An arginine on a strand near the end of the target's chain offered a binder three things at once: a positive charge to pair with, a long side chain to lean on, and backbone available for hydrogen bonding. The target was a resolvase/invertase-type recombinase catalytic domain-containing protein from Actinomycetes, and its partner was a 73-residue minibinder with two helices. All structures and binding outcomes here were predicted by computer, with nothing measured at the bench.

The target sequence: MNGPYLALVLGLGSRAWTDRTTIDTALTEVWHDARQNGYSGIEVMEGTAPGADRMCGDWAKARFDQGVRHLPVEADWEGPCADTCPPGHRKTRRDNTEYCPLAGHRRNQNMVDRQPLIALAFQVGQSAGTADCLRRLAKAGVPTRRWAA

The starting binder: NDYEGVEIMSPEERFRRYERLEKEYVREFDRAWRRVNRSGLSYAEKQRLFAQVEQEYARKMDRLENFLLGRRQ

That arginine was the target's R146, and the binder's second helix met it with Y43, Q47, F50 and E54. Farther along that helix, D62 and E65 faced a basic patch formed by the target's R135, R136 and K139. The first helix ran from the target's loop around P86 to its loop around Q126. Each round mutated the best design so far, called the template.

Round 1 tried L68I, late in the second helix, and the variant was predicted to bind about as tightly as the template. The leucine had only grazed the target's P86, and the isoleucine found no lasting contact, so there was probably little to lose. L68 stayed.

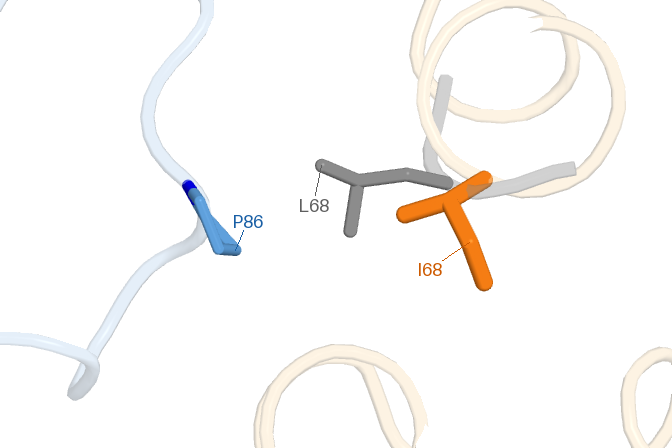
L68I beside the target's P86, with the old side chain in gray, the new one in orange and the target's residues in blue. The close-ups each come from a single predicted structure, whose polar contacts are dashed; the text counts only contacts that most of the models share.

Round 2 made W33Y in the first helix, and our model estimated that it boosted binding. The tryptophan had rested against the target's Q123, G125, Q126 and A148. Tyrosine concentrated on Q123, packing against it and adding a hydrogen bond. Elsewhere, the binder's V26, F29 and N37 gained contacts with the target's Q126, L134 and A148, respectively, while Y43 lost its hydrogen bond to the target's backbone. A smaller ring with a polar tip may have let the helix settle more closely. W33Y joined the template.

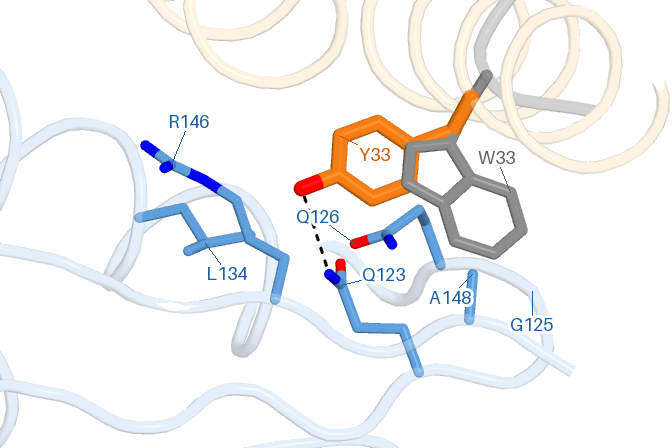
W33Y among the target's Q123, G125, Q126, L134, R146 and A148.

With Q47E, in round 3, binding was expected to be far poorer. Glutamine had lain against the target's R146 and hydrogen-bonded to its backbone. Glutamate held no stable contact, and the binder's F29 and E54 both lost touch with the target's L134. Although similar in shape, glutamate lacks glutamine's hydrogen-bond donor, which may explain why it failed even beside an arginine. Q47 was kept.

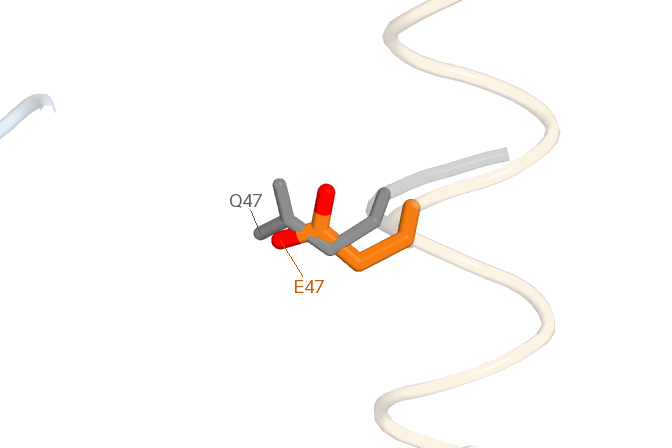
Q47E, with the old binder laid onto the new pose and no target residue near enough to draw.

Round 4 put A58W midway along the second helix, and the variant was predicted to bind much more loosely. Alanine had sat against the target's R135, and tryptophan reached both R135 and A138. On the binder's other helix, however, V26, F29 and Y33 each lost a contact. The big ring plausibly acted as a wedge, gaining surface locally at the expense of the wider fit. The template kept A58.

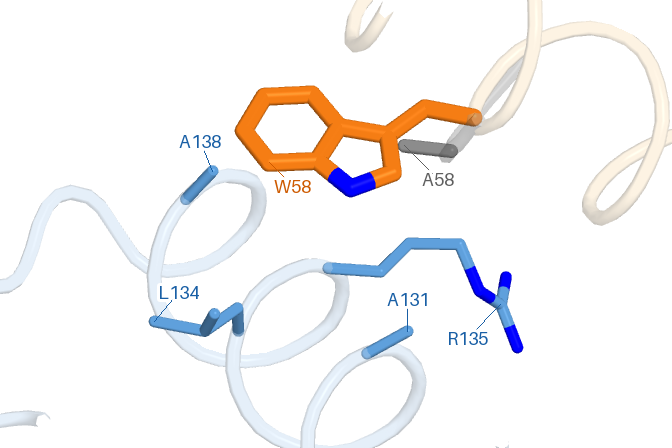
A58W with the target's A131, L134, R135 and A138.

Round 5 combined Q47S, F50Q and L68S, which our model estimated to diminish binding sharply. In the template, Q47 bonded to the target's R146 backbone, F50 covered its R146 and A148, and L68 lay by its P86. The variant could not be placed reliably on the target, so its contacts were unknown. Replacing two partners of R146 was a plausible cause, but no single mutation could be blamed. All three were dropped.

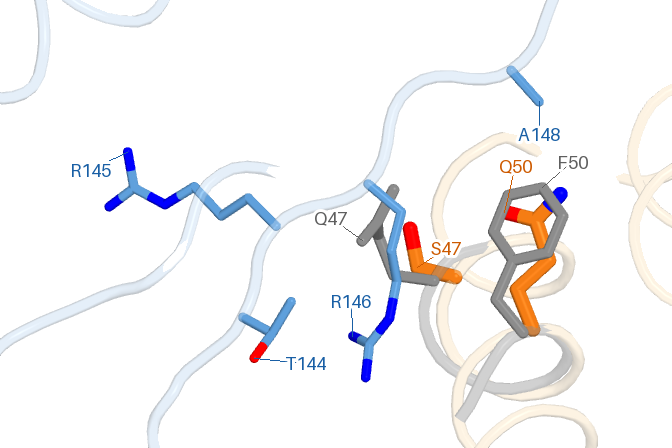
Q47S and F50Q near the target's T144, R145, R146 and A148, with the variant laid onto the earlier design's pose.

When round 6 made F29Y, Y43M and E54I together, the expected binding was far poorer. F29 had nestled against the target's Q126, A131 and L134, whereas tyrosine only skimmed L134. Methionine lost the light contacts of Y43. Isoleucine touched the target's L134, R135 and A138 but gave up the salt bridge from E54 to R146, and the binder's Q47 lost its hydrogen bond too. Any of these changes could have contributed, and none was kept.

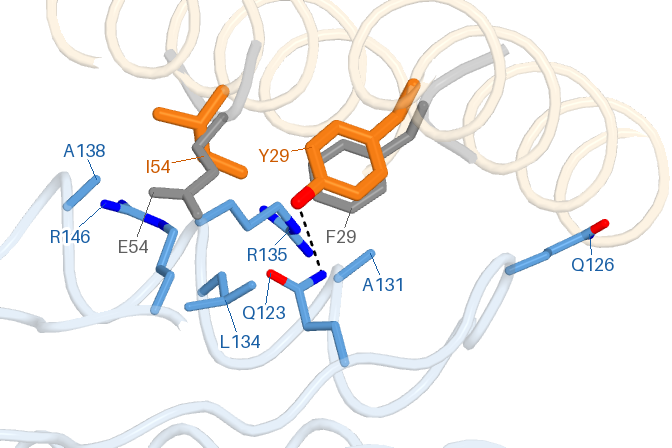
E54I and F29Y with the target's Q123, Q126, A131, L134, R135, A138 and R146.

As for F50Y in round 7, the variant was predicted to bind much like the template. Either ring lay against the target's R146 and A148, suggesting that the flat aromatic face did the work and the hydroxyl added little. F50 remained.

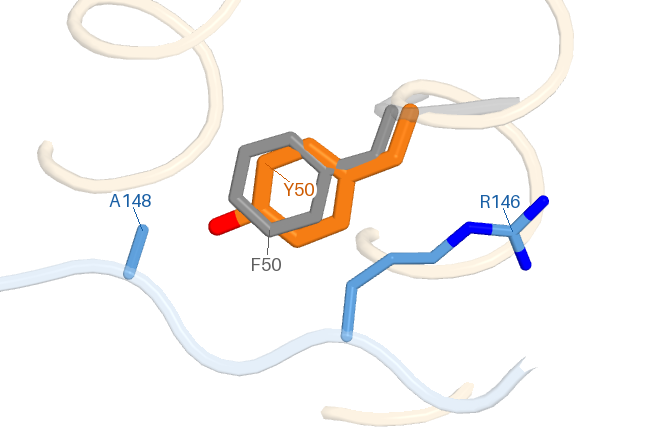
F50Y next to the target's R146 and A148.

Round 8 tried Y57W in the second helix, and our model estimated a large drop in binding. Tyrosine had contacted the target's A131 and R135. Tryptophan added D132, but the binder's E22 lost its hydrogen bond to the target's H105. The double ring may have been too bulky for this stretch of target helix, and it was set aside.

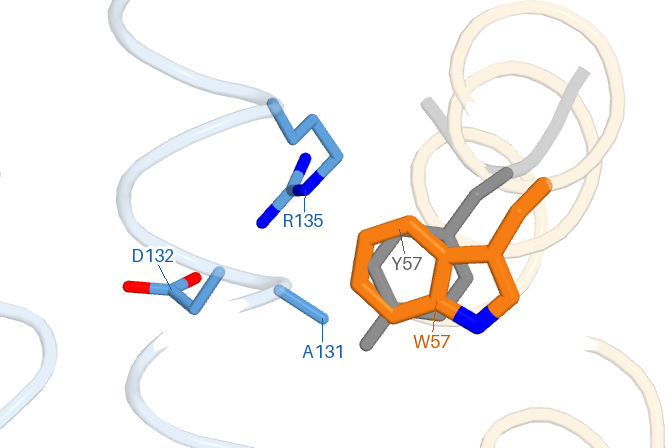
Y57W facing the target's A131, D132 and R135.

With D62W, in round 9, binding was expected to be comparable to the template's. Aspartate had formed salt bridges with the target's R135 and K139, while tryptophan lay along R136 and K139. Arginine and lysine have long hydrocarbon stems, so packing against them may have made up for the lost charge pairs. D62 stayed.

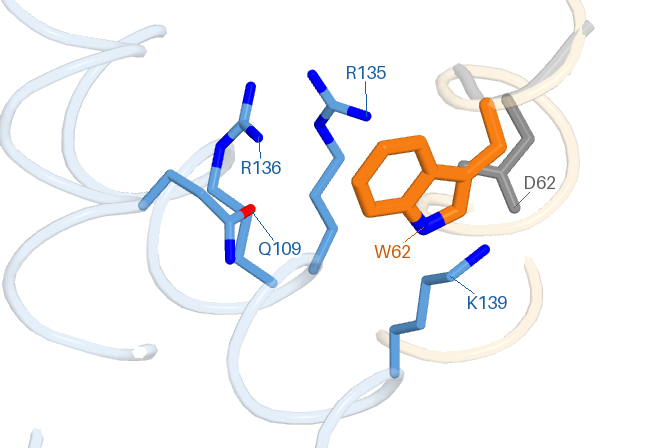
D62W with the target's Q109, R135, R136 and K139.

Round 10 introduced Y43E near the start of the second helix, and the variant was predicted to bind far more loosely. Tyrosine had only brushed the target's R145, R146 and W147, and glutamate made no persistent contact. So small a change in contacts did not explain so large an effect. The template kept Y43.

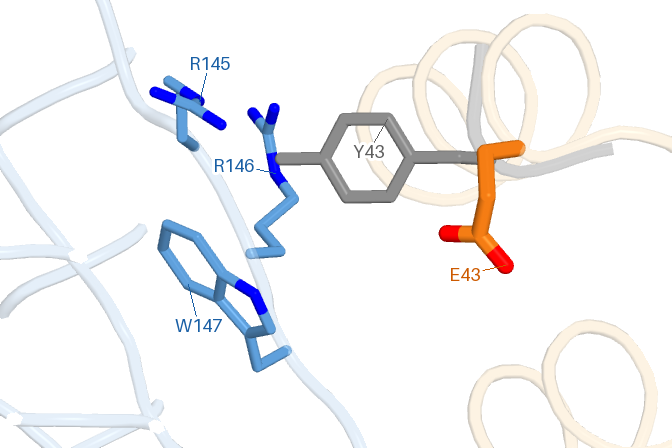
Y43E near the target's R145, R146 and W147.

Round 11 made Y57H, and by our model's estimate it boosted binding. Where tyrosine had touched the target's A131 and R135, histidine touched only A131. The gains came on the binder's first helix: R27 met the target's Q126, F29 met its Q123, and D30 hydrogen-bonded to the backbone of its G125. Alongside the tryptophan result, this suggested that less bulk at position 57 let the neighboring helix fit better. Y57H joined W33Y in the template.

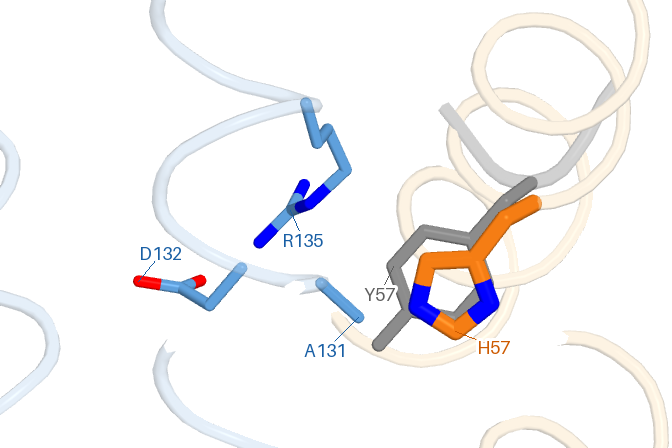
Y57H facing the target's A131, D132 and R135.

With F15L in the first helix, round 12 left expected binding about where it was. Phenylalanine had spanned the target's P86, H89, P101 and L102, while leucine reached only H89. The binder's P11, Y18 and E22 also lost contacts, though Y43 gained one with the target's W147. The contacts did not make clear why these losses cost so little. F15 was retained.

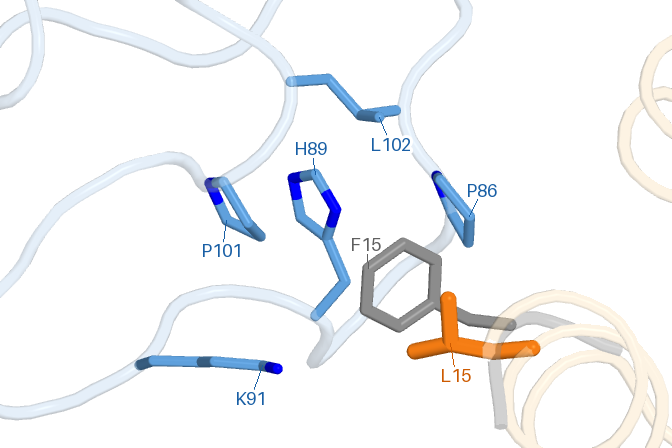
F15L among the target's P86, H89, K91, P101 and L102.

Round 13 tested E22D, also in the first helix, and the variant was predicted to hold the target about as well as the template did. The shorter acid gave up the hydrogen bond to the target's H105 and came just within reach of A128. That bond appeared dispensable, so its loss alone probably did not account for round 8. E22 stayed.

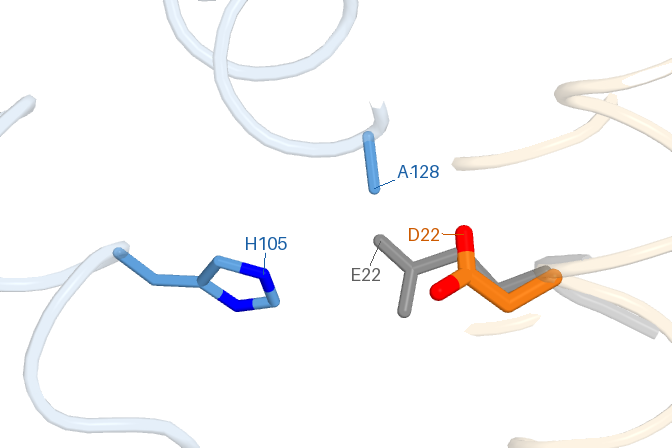
E22D with the target's H105 and A128.

Round 14 brought H57P, which our model estimated to leave binding essentially unchanged. Proline lost histidine's contact with the target's A131, but the binder's M61 moved onto that residue. Among other shifts, the binder's Y33 left the target's A148 and hydrogen-bonded to R146. Proline usually strains a helix, so these rearrangements may have compensated, and a ring as large as histidine's did not seem necessary. H57 remained.

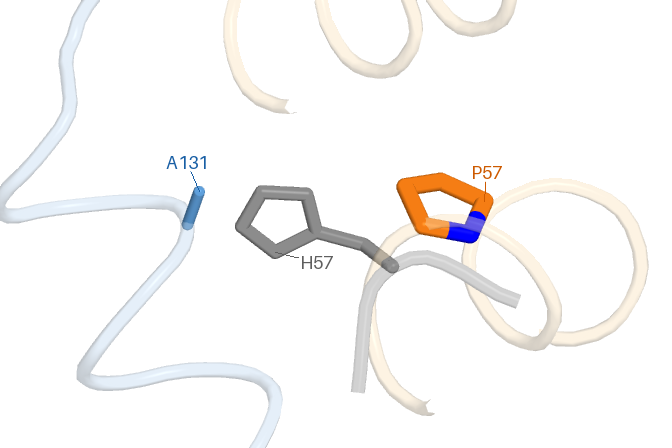
H57P beside the target's A131.

With F15H, A58W and D62Y together in round 15, binding was expected to be much poorer. In the template, F15 covered the target's patch around P86 and L102, A58 touched its R135, and D62 paired with that same arginine. No dependable bound arrangement emerged for the variant. A58W was a suspect, having fared badly alone on an earlier template, but the three effects could not be separated. None was carried forward.

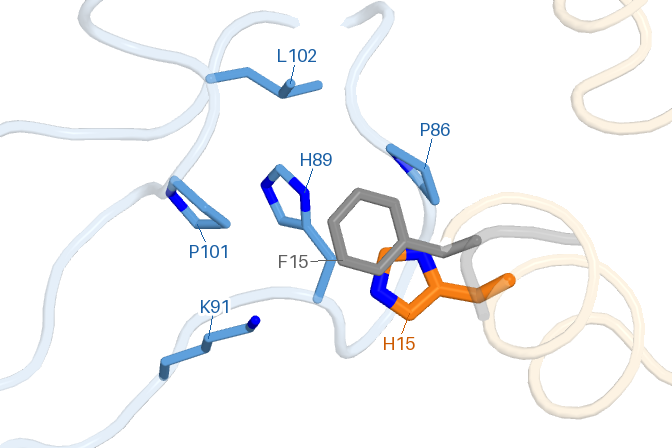
F15H among the target's P86, H89, K91, P101 and L102.

Round 16 tried E65S, and the variant was predicted to bind far more loosely. Glutamate had formed salt bridges with the target's R135 and R136, despite sitting near the negative D132. Serine scarcely reached R135, and the binder's Y18 and F29 each lost a contact. The attraction to the arginines apparently outweighed any repulsion from the aspartate. E65 was kept.

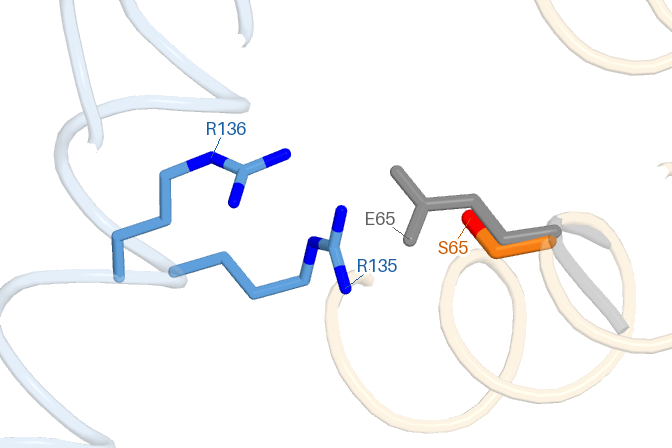
E65S next to the target's R135 and R136.

Round 17 combined I8T, A51L and L64A, and our model estimated that together they boosted binding. Position 8, in a binder loop, and position 64, in the second helix, had no sustained contact with the target before or after. A51, on that same helix, had been at the fringe of the target's R146, and leucine reached its A138. The binder's H57 and A58 gained contacts with the target's R135 and K139, while Y18 and L68 lost theirs with L102 and P86. The binder's E22 also replaced E65 as the acid close to the target's D132. The new hydrophobic contact was an appealing explanation, but A51L was never tested alone. All three mutations were adopted.

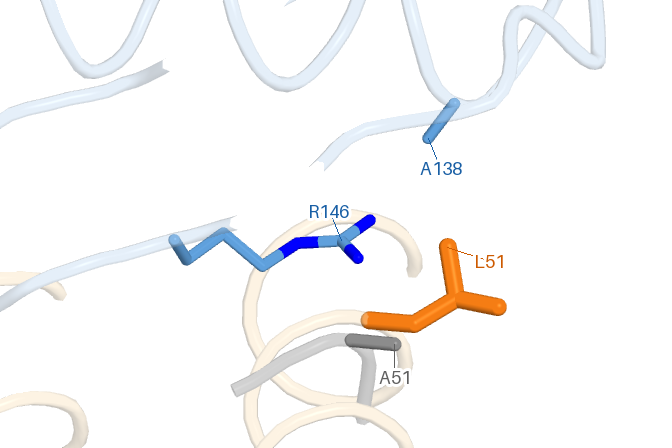
A51L with the target's A138 and R146.

That made the best design the one carrying I8T, W33Y, A51L, Y57H and L64A. It was predicted to bind far better than the starting binder, with a confidently modelled interface.

Its sequence: NDYEGVETMSPEERFRRYERLEKEYVREFDRAYRRVNRSGLSYAEKQRLFLQVEQEHARKMDRAENFLLGRRQ

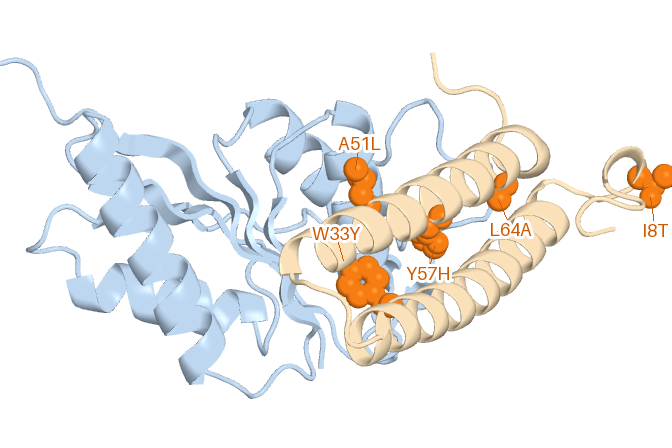
The whole final complex, with the target in pale blue, the binder in pale orange and the side chains that differ from the start as orange spheres.

For this target, the predictions favored a binder that surrounded R146, with a hydrogen-bonding glutamine at binder position 47 and an aromatic ring, either phenylalanine or tyrosine, at 50. Glutamate at 54 completed that grip and leucine at 51 reached the target's A138, although neither was tested in isolation. They also favored an acid at 65 facing the target's R135 and R136, and tyrosine over tryptophan at 33 beside its Q123. Against the target helix bearing A131 and R135, modest side chains did best: histidine at 57 and alanine at 58.

Binder positions 15, 22, 62 and 68 tolerated the single mutations tried. The predictions argued against glutamate at 43 or 47, against trading the acid at 65 for serine, and against tryptophan at 57 or 58, where touching more of the target locally came with lost contacts elsewhere.